A binder for this site on the Cyanovirin-N domain-containing protein of Ceratobasidium theobromae faces a mixed chemical problem. Aromatic and aliphatic side chains lie beside exposed acids and an arginine, across strands and loops, so a helical partner has to cover nonpolar surface while accommodating both signs of charge. Every structure and binding outcome here is computed, and none has been measured.

The target sequence: MSFSRTSRNISLNGSTLRAECQRRDGSWGSWSEINTNNFLGNIDGEFQWGDANWTLTARSPSLSGSVLTATLQRRDQSWAPPTSIDLDENIANIDGTLTYQVSLQYDWRKV

The starting design, a 63-residue minibinder: NLLPELITKLQMYIQRYIYSQARRARFKKEGKSTEETDALDEAHDQQTLQQIIETYREILAAA

Here is the predicted structure of the unmutated complex.
């Protein structure tokens, strides 16, 4: 489940993701915000879903569609190269509302 | 009604634990693990397990 294909005017201000989200009936007019610091973090210079407060150790965030890019601080206080995460992975538009929807599908073959 | 919010919170902590374990496995394979970073990761994951237990207890109390 995702949000970006049914949303428009998508922006990020600090940790707050904002979009106009299409309702299930196809109508528009529902503006929604969600705080990504509640479920997205930074561990050693990498984004991590289910963690928190990614903005506290991030700089130069930008958003392209649903793809968030930022430079994240490592545990040794050095800065990782810019890295990206697709917010569509765990944020959905549920009837006009941006909703954190935990993905239970993890592909352990990539470990 | 607190139950839907608590269920989401539980799912979030389970996600946190699973992704942390996967990252730790990858770091070990890549030779990035040290005694210090492994201890930090273990403390982080034990805290997450405690949050899972606490959230589950809150769900039971609310049900």
């Amino acid at each position: 489940m995702s949000f970006s294909r049914t949303s428009r005017n998508i922006s990020l201000n600090g940790s707050t993701l904002r979009a106009e989200c299409q309702r299930r009936d196809g109508s528009w007019g529902s503006w929604s915000e969600i705080n990504t610091n509640n479920f997205l973090g930074n561990i050693d210079g990498e984004f991590q879903w289910g963690d928190a407060n990614w903005t506290l150790t991030a700089r130069s965030p930008s958003l392209s569609g649903s793809v968030l890019t930022a430079t994240l601080q490592r545990r040794d206080q050095s800065w990782a190269p810019p890295t990206s995460i697709d917010l569509d992975e765990n944020i959905a538009n549920i009837d006009g509302t941006l909703t954190y929807q935990v993905s239970l599908q993890y592909d352990w073959r990539k470990v | 009604n607190l139950l839907p919010e608590l269920i989401t919170k539980l799912q979030m902590y389970i996600q946190r634990y699973i992704y942390s374990q996967a990252r730790r496995a990858r770091f070990k394979k890549e030779g990035k693990s040290t005694e210090e970073t492994d201890a930090l990761d273990e403390a982080h994951d034990q805290q997450t397990l405690q949050q899972i237990i606490e959230t589950y207890r809150e769900i039971l109390a609310a049900a």

The binder lays its first helix along the site, while its second helix reaches the target's Asp51 and Arg75. Each variant is made from, and compared with, the best design so far, called the current lead.

## Variant 1: positions 16 and 23

Replacing Arg16 with Phe and Arg23 with Lys is predicted to diminish binding sharply. In the starting design, Arg16 forms a salt bridge with the target's Asp51 and a hydrogen bond to its Gly50 backbone, while Arg23 rests on the target's Ile43. The variant has no reliable pose. Phe can make neither polar bond, a plausible cause, but the Lys may also contribute.

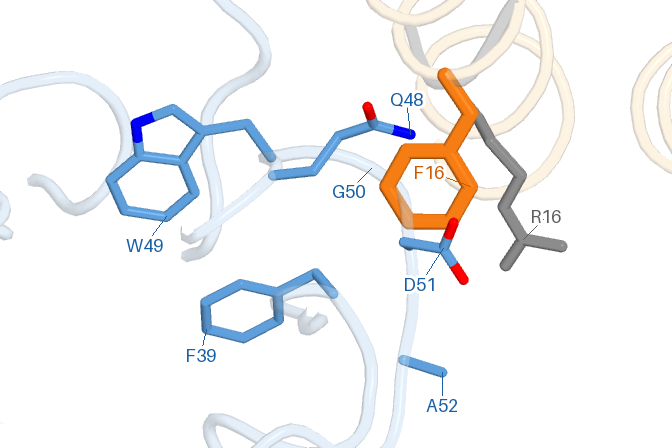
Binder Arg16 to Phe, laid onto the earlier pose near target Gly50 and Asp51, with the old side chain gray, the new one orange and target residues blue. In every panel, a dashed line is a polar contact in that particular model; the text follows the consensus of the predictions, so the two can differ.

## Variant 2: positions 29 and 44

With Lys29 to Glu and His44 to Tyr, the design scores below the current lead. Lys29 only grazes the target's Val111, and Glu finds no lasting partner. Tyr44 keeps the histidine's hydrogen bond to the target's Asp51 and adds packing there and on Ile43. However, binder Gln15 and Tyr19 lose their packing on target Gly50 and Gln48, respectively. The larger ring may nudge the first helix, though either replacement could be responsible.

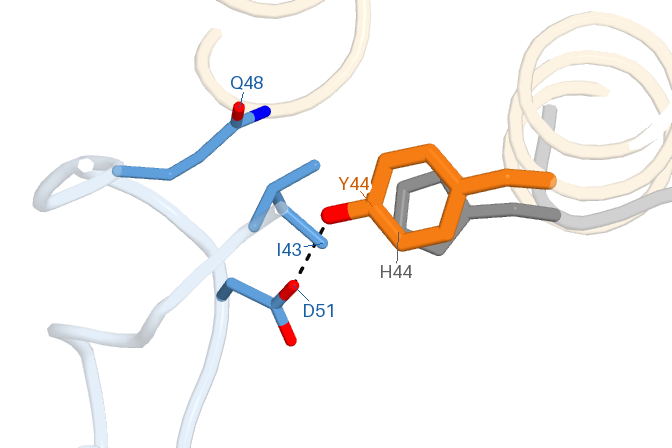
Binder His44 to Tyr, with target Ile43, Gln48 and Asp51.

## Variant 3: positions 16 and 18

Arg16 to Lys with Ile18 to Trp ranks far lower. Before the change, Ile18 lies against the target's Trp108; afterward, the binder cannot be placed with confidence. Lys retains the charge at position 16 but lacks arginine's broad hydrogen-bonding group, and Trp demands much more room than Ile. Their effects cannot be separated.

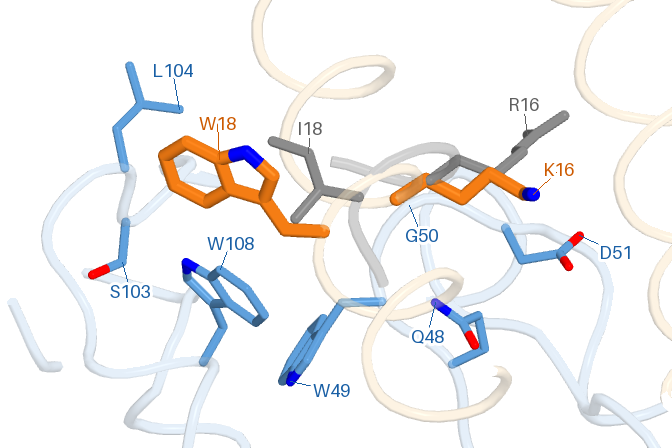
Binder Arg16 to Lys and Ile18 to Trp, with target residues including Gly50, Asp51 and Trp108.

## Variant 4: positions 23 and 41

The predicted effect of Arg23 to Ala with Asp41 to Asn is strongly negative. Ala is probably too short to cover the target's Ile43, and neutral Asn cannot reproduce the salt bridge from Asp41 to the target's Arg75. Removing Arg23 takes a like charge away from that target arginine, yet no dependable pose emerges.

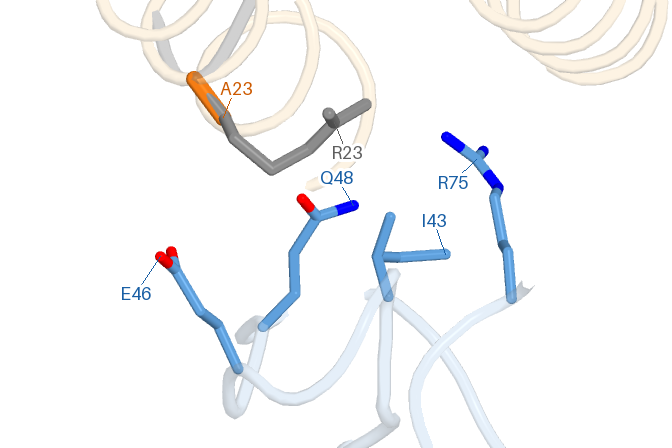
Binder Arg23 to Ala, laid onto the earlier pose near target Ile43, Gln48 and Arg75.

## Variant 5: positions 22 and 40

Ala22 to Pro together with Leu40 to Phe is predicted to be very harmful. In the current lead, Ala22 nestles against the target's Tyr106 and Trp108, and Leu40 leans on its Arg75. The variant's placement is uncertain. Proline lacks the backbone NH that a helix needs, so distortion of the first helix is a reasonable suspicion, although Phe40 is not tested alone.

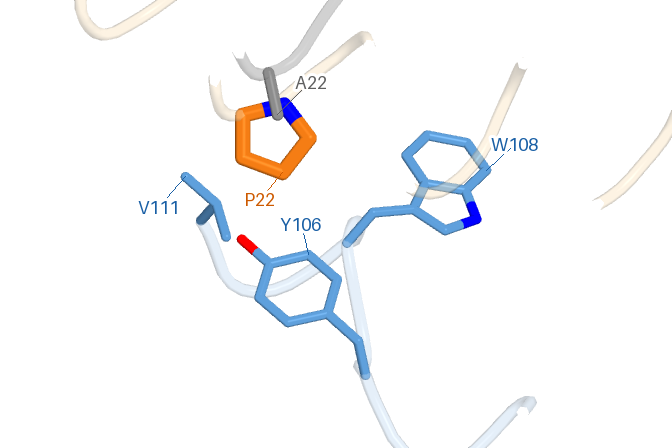
Binder Ala22 to Pro, with target Tyr106, Trp108 and Val111.

## Variant 6: position 40

Leu40 to Trp is predicted to boost binding. Where Leu, on the second helix, reaches only the target's Arg75, the broad indole also covers its Ile43. Binder Arg23 gains a hydrogen bond to target Gln48, and binder Thr37 now touches target Arg75. Fuller coverage of this nonpolar spot probably explains the gain. This variant becomes the current lead.

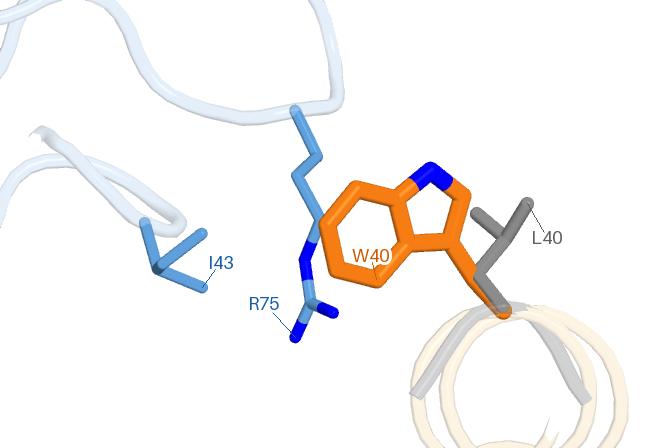
Binder Leu40 to Trp, with target Ile43 and Arg75.

## Variant 7: positions 16 and 26

A variant carrying Arg16 to Lys and Arg26 to Lys scores far below the current lead. Lys16 still pairs with the target's Asp51, but its backbone hydrogen bond moves from Gly50 to Gln48. Lys26 gives up the salt bridge to the target's Glu46 and only brushes Lys110 and Val111. Binder Thr8 and Met12 also come off target Tyr100. Charge alone appears insufficient at one or both positions, suggesting that arginine's reach and shape matter.

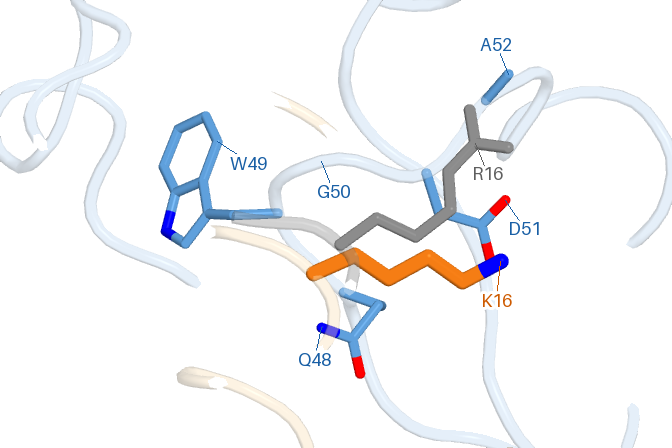
Binder Arg16 to Lys, with target Gln48, Gly50 and Asp51.

## Variant 8: position 23

On its own, Arg23 to Ile has a large negative predicted effect. The arginine packs on the target's Ile43 and hydrogen bonds to its Gln48, and with Ile the prediction settles on no convincing pose. A short, branched hydrocarbon cannot supply that reach or that bond, which seem to outweigh any repulsion from the target's Arg75.

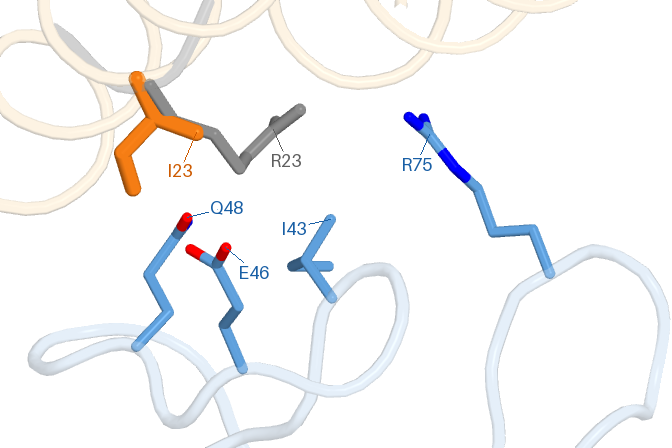
Binder Arg23 to Ile, laid onto the earlier pose near target Ile43, Gln48 and Arg75.

## Variant 9: position 44

His44 to Ala ranks lower than the current lead. The hydrogen bond to the target's Asp51 disappears, and so does the salt bridge from binder Arg16 to that same acid. His44 may therefore help hold the two in register. Since the Tyr variant keeps its own bond and still falls behind, fit could matter as well.

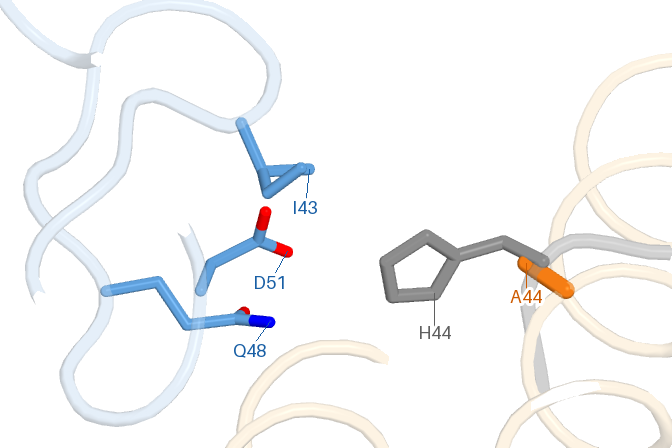
Binder His44 to Ala, with target Ile43, Gln48 and Asp51.

## Variant 10: position 41

Lengthening Asp41 to Glu is predicted to be harmful. Despite the identical charge, Glu fails to pair with the target's Arg75 and merely skims Ile43. The bridge from binder Arg16 to target Asp51 is lost too. The shorter acid apparently puts its carboxylate where the target's arginine can meet it.

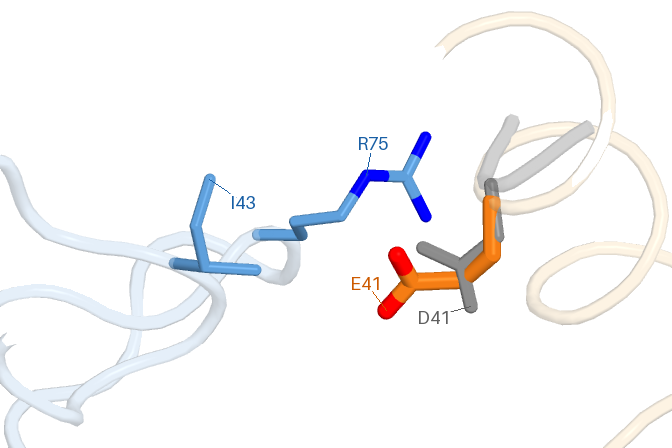
Binder Asp41 to Glu, with target Ile43 and Arg75.

## Variant 11: position 27

Phe27 to Tyr is predicted to be harmless, with no clear benefit. Phe lies across the target's Asp44 and Glu46. Tyr adds a hydrogen bond to Asp44 but no longer packs on Glu46, perhaps an even trade. The current lead keeps Phe.

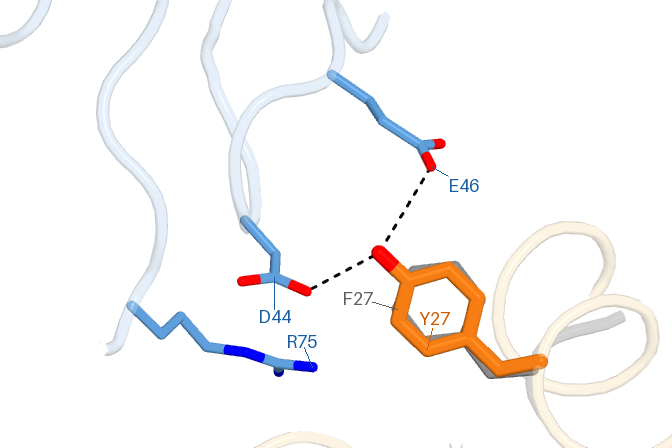
Binder Phe27 to Tyr, with target Asp44, Glu46 and Arg75.

## Variant 12: position 19

Changing Tyr19 to Ile is predicted to diminish binding greatly. From the middle of the first helix, the tyrosine spans the target's Gln48, Trp49 and Tyr106. Without it there is no trustworthy pose. Ile is hydrophobic too, but probably lacks the length and flat face needed to fill this aromatic patch.

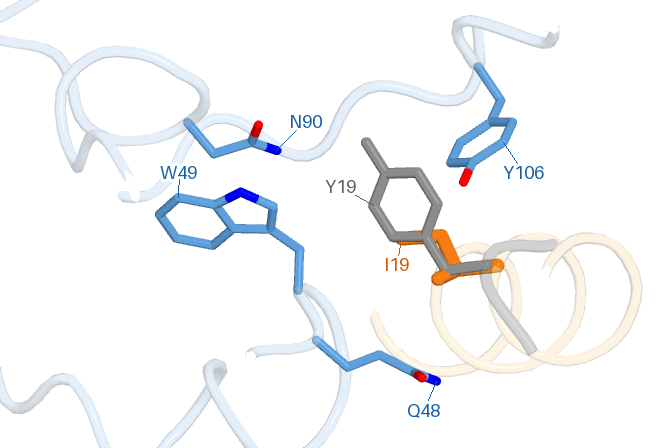
Binder Tyr19 to Ile, with target Gln48, Trp49, Asn90 and Tyr106.

## Variant 13: position 32

Lys32 to Tyr scores about level with the current lead. In the loop between the helices, Lys makes only glancing contact with the target's Glu46, and Tyr makes no consistent contact at all. Little seems to be lost or gained, and the replacement is not kept.

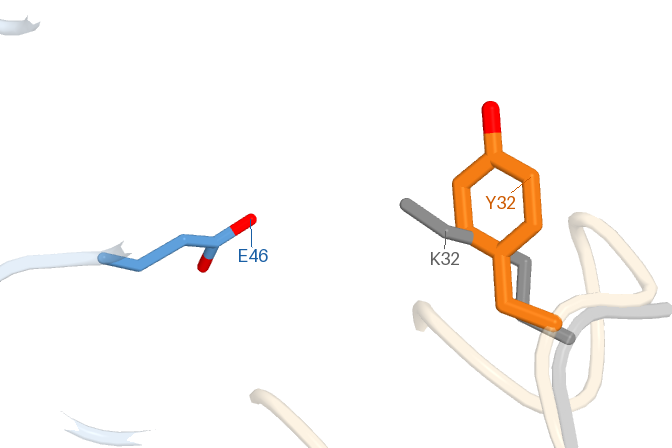
Binder Lys32 to Tyr, with target Glu46.

## Variant 14: position 41

For Asp41 to Tyr, the predicted effect is negative. The ring packs on the target's Ile43, but the salt bridge to Arg75 is gone. Binder Arg23 picks up a bridge to target Glu46, while binder Thr8, Gln15 and Tyr19 each shed packing. As with Glu, the decline accompanies loss of the Arg75 pairing, which extra nonpolar contact does not appear to repay.

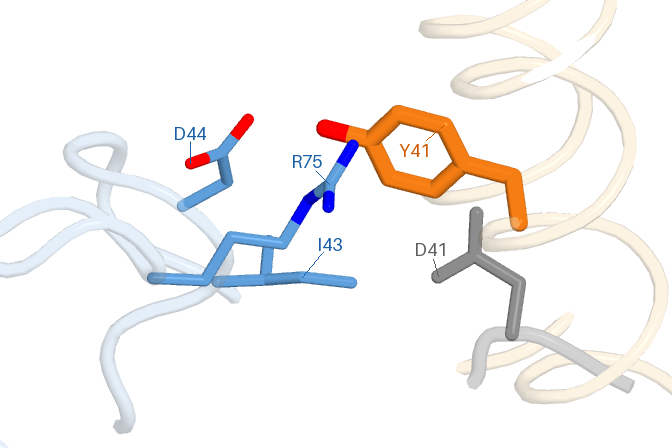
Binder Asp41 to Tyr, with target Ile43, Asp44 and Arg75.

## Variant 15: positions 25 and 32

Combining Ala25 to Tyr with Lys32 to Arg is predicted to be helpful. Tyr25 lies against the target's Val111, which Ala scarcely reaches. Arg32 forms salt bridges with the target's Asp44 and Glu46 and hydrogen bonds to the Asp44 backbone, as suits a guanidinium group that can engage several oxygens at once. Binder Trp40 leaves target Arg75 but stays on Ile43. Either replacement may supply the gain, and both pass into the current lead.

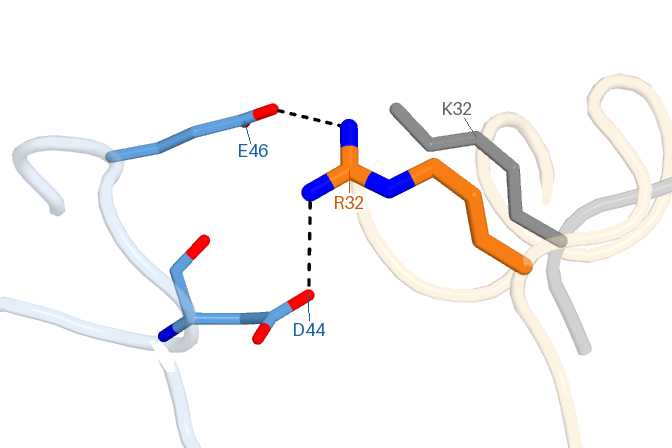
Binder Lys32 to Arg, with target Asp44 and Glu46.

## Variant 16: positions 26 and 37

Arg26 to Ile with Thr37 to Gln ranks much lower. Ile26 maintains packing on the target's Val111 but cannot bridge to Glu46, and binder Arg32 loses its bond to the target's Asp44 backbone. Gln37 touches the target's Arg75 as Thr does. The lost bridge is the likelier cause, consistent with the Lys26 variant, though neither isolates this position.

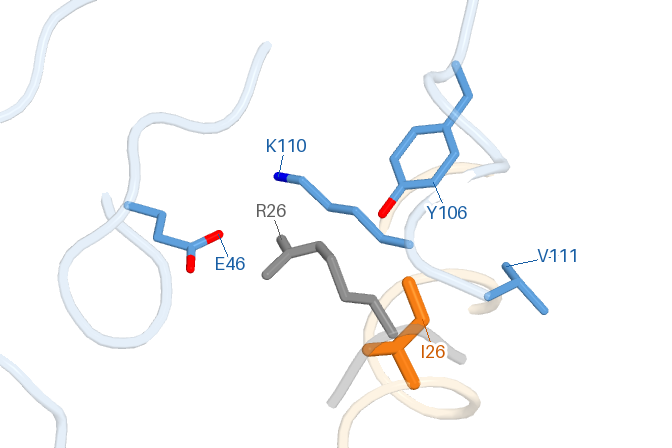
Binder Arg26 to Ile, with target Glu46, Tyr106, Lys110 and Val111.

## Variant 17: position 23

Reversing a charge with Arg23 to Glu is predicted to be severely harmful. An acid might be expected to suit the target's nearby Arg75, but no credible pose results. Glu would also lie near the target's Glu46. Together with the Ile result, this suggests that arginine's combination of packing on target Ile43 and bonding to Gln48 is hard to replace.

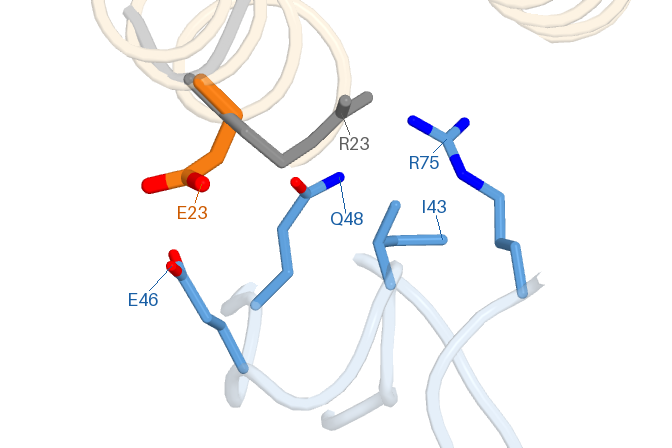
Binder Arg23 to Glu, laid onto the earlier pose near target Ile43, Glu46, Gln48 and Arg75.

## Variant 18: positions 16 and 32

With Arg16 to Val and Arg32 to Gln, the design scores far below the current lead. Val16 touches the target's Asp51 without any polar bond, and Gln32 abandons the target's Asp44 and Glu46. The binder shifts: its Tyr13 meets target Asn37 and Asn38, while its Thr8 and Gln11 leave target Tyr100 and Val102. Removing positive charge at both acidic patches plausibly frees the helix to move.

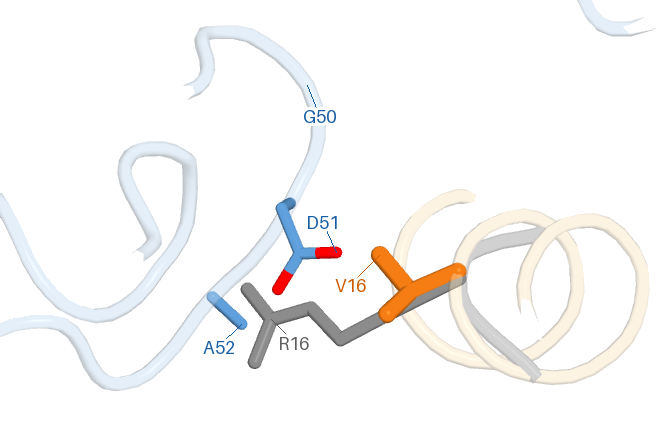
Binder Arg16 to Val, with the old binder laid onto the new pose near target Gly50, Asp51 and Ala52.

## The resulting design

The overall best is variant 15, which carries Ala25 to Tyr, Lys32 to Arg and Leu40 to Trp. It ranks higher than the starting design, and its interface is predicted with confidence.

Its sequence: NLLPELITKLQMYIQRYIYSQARRYRFKKEGRSTEETDAWDEAHDQQTLQQIIETYREILAAA

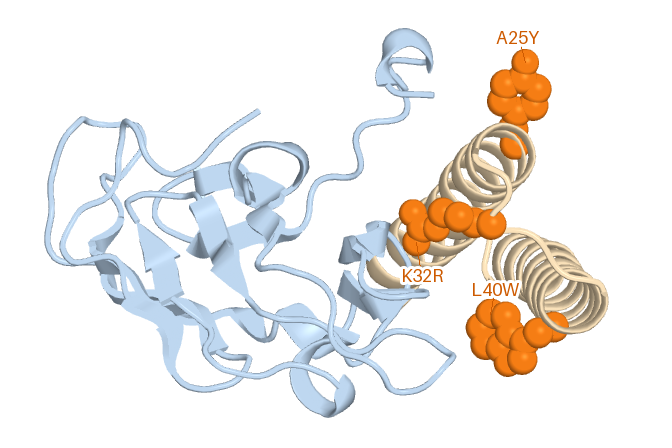
The whole final complex, with the target pale blue, the binder pale orange and side chains that differ from the start as orange spheres.

## What the target wants

The predictions favor a first helix with aromatic Tyr19 against the target's Trp49 and Tyr106, and Arg23 reaching its Ile43 and Gln48. They also favor arginines facing the target's acids: binder Arg16 at Asp51, Arg26 at Glu46, and Arg32 at Asp44 and Glu46. Support for these, and for Tyr25 on target Val111, comes from paired replacements. Binder Thr8, Gln11, Met12 and Gln15 cover the region around target Tyr100 and Val102, but are never varied.

On the second helix, the preferred side chains are a large Trp40 over target Ile43, a short Asp41 paired with target Arg75, and His44 bonded to target Asp51. Binder position 27 accepts Phe or Tyr.

The predictions argue against replacing Arg23 just to relieve a like charge, swapping Tyr19 for a smaller aliphatic residue, and probably placing proline in the first helix. They also caution against treating Lys as equivalent to Arg, or Glu to Asp, since this site appears to select for length and shape as well as charge.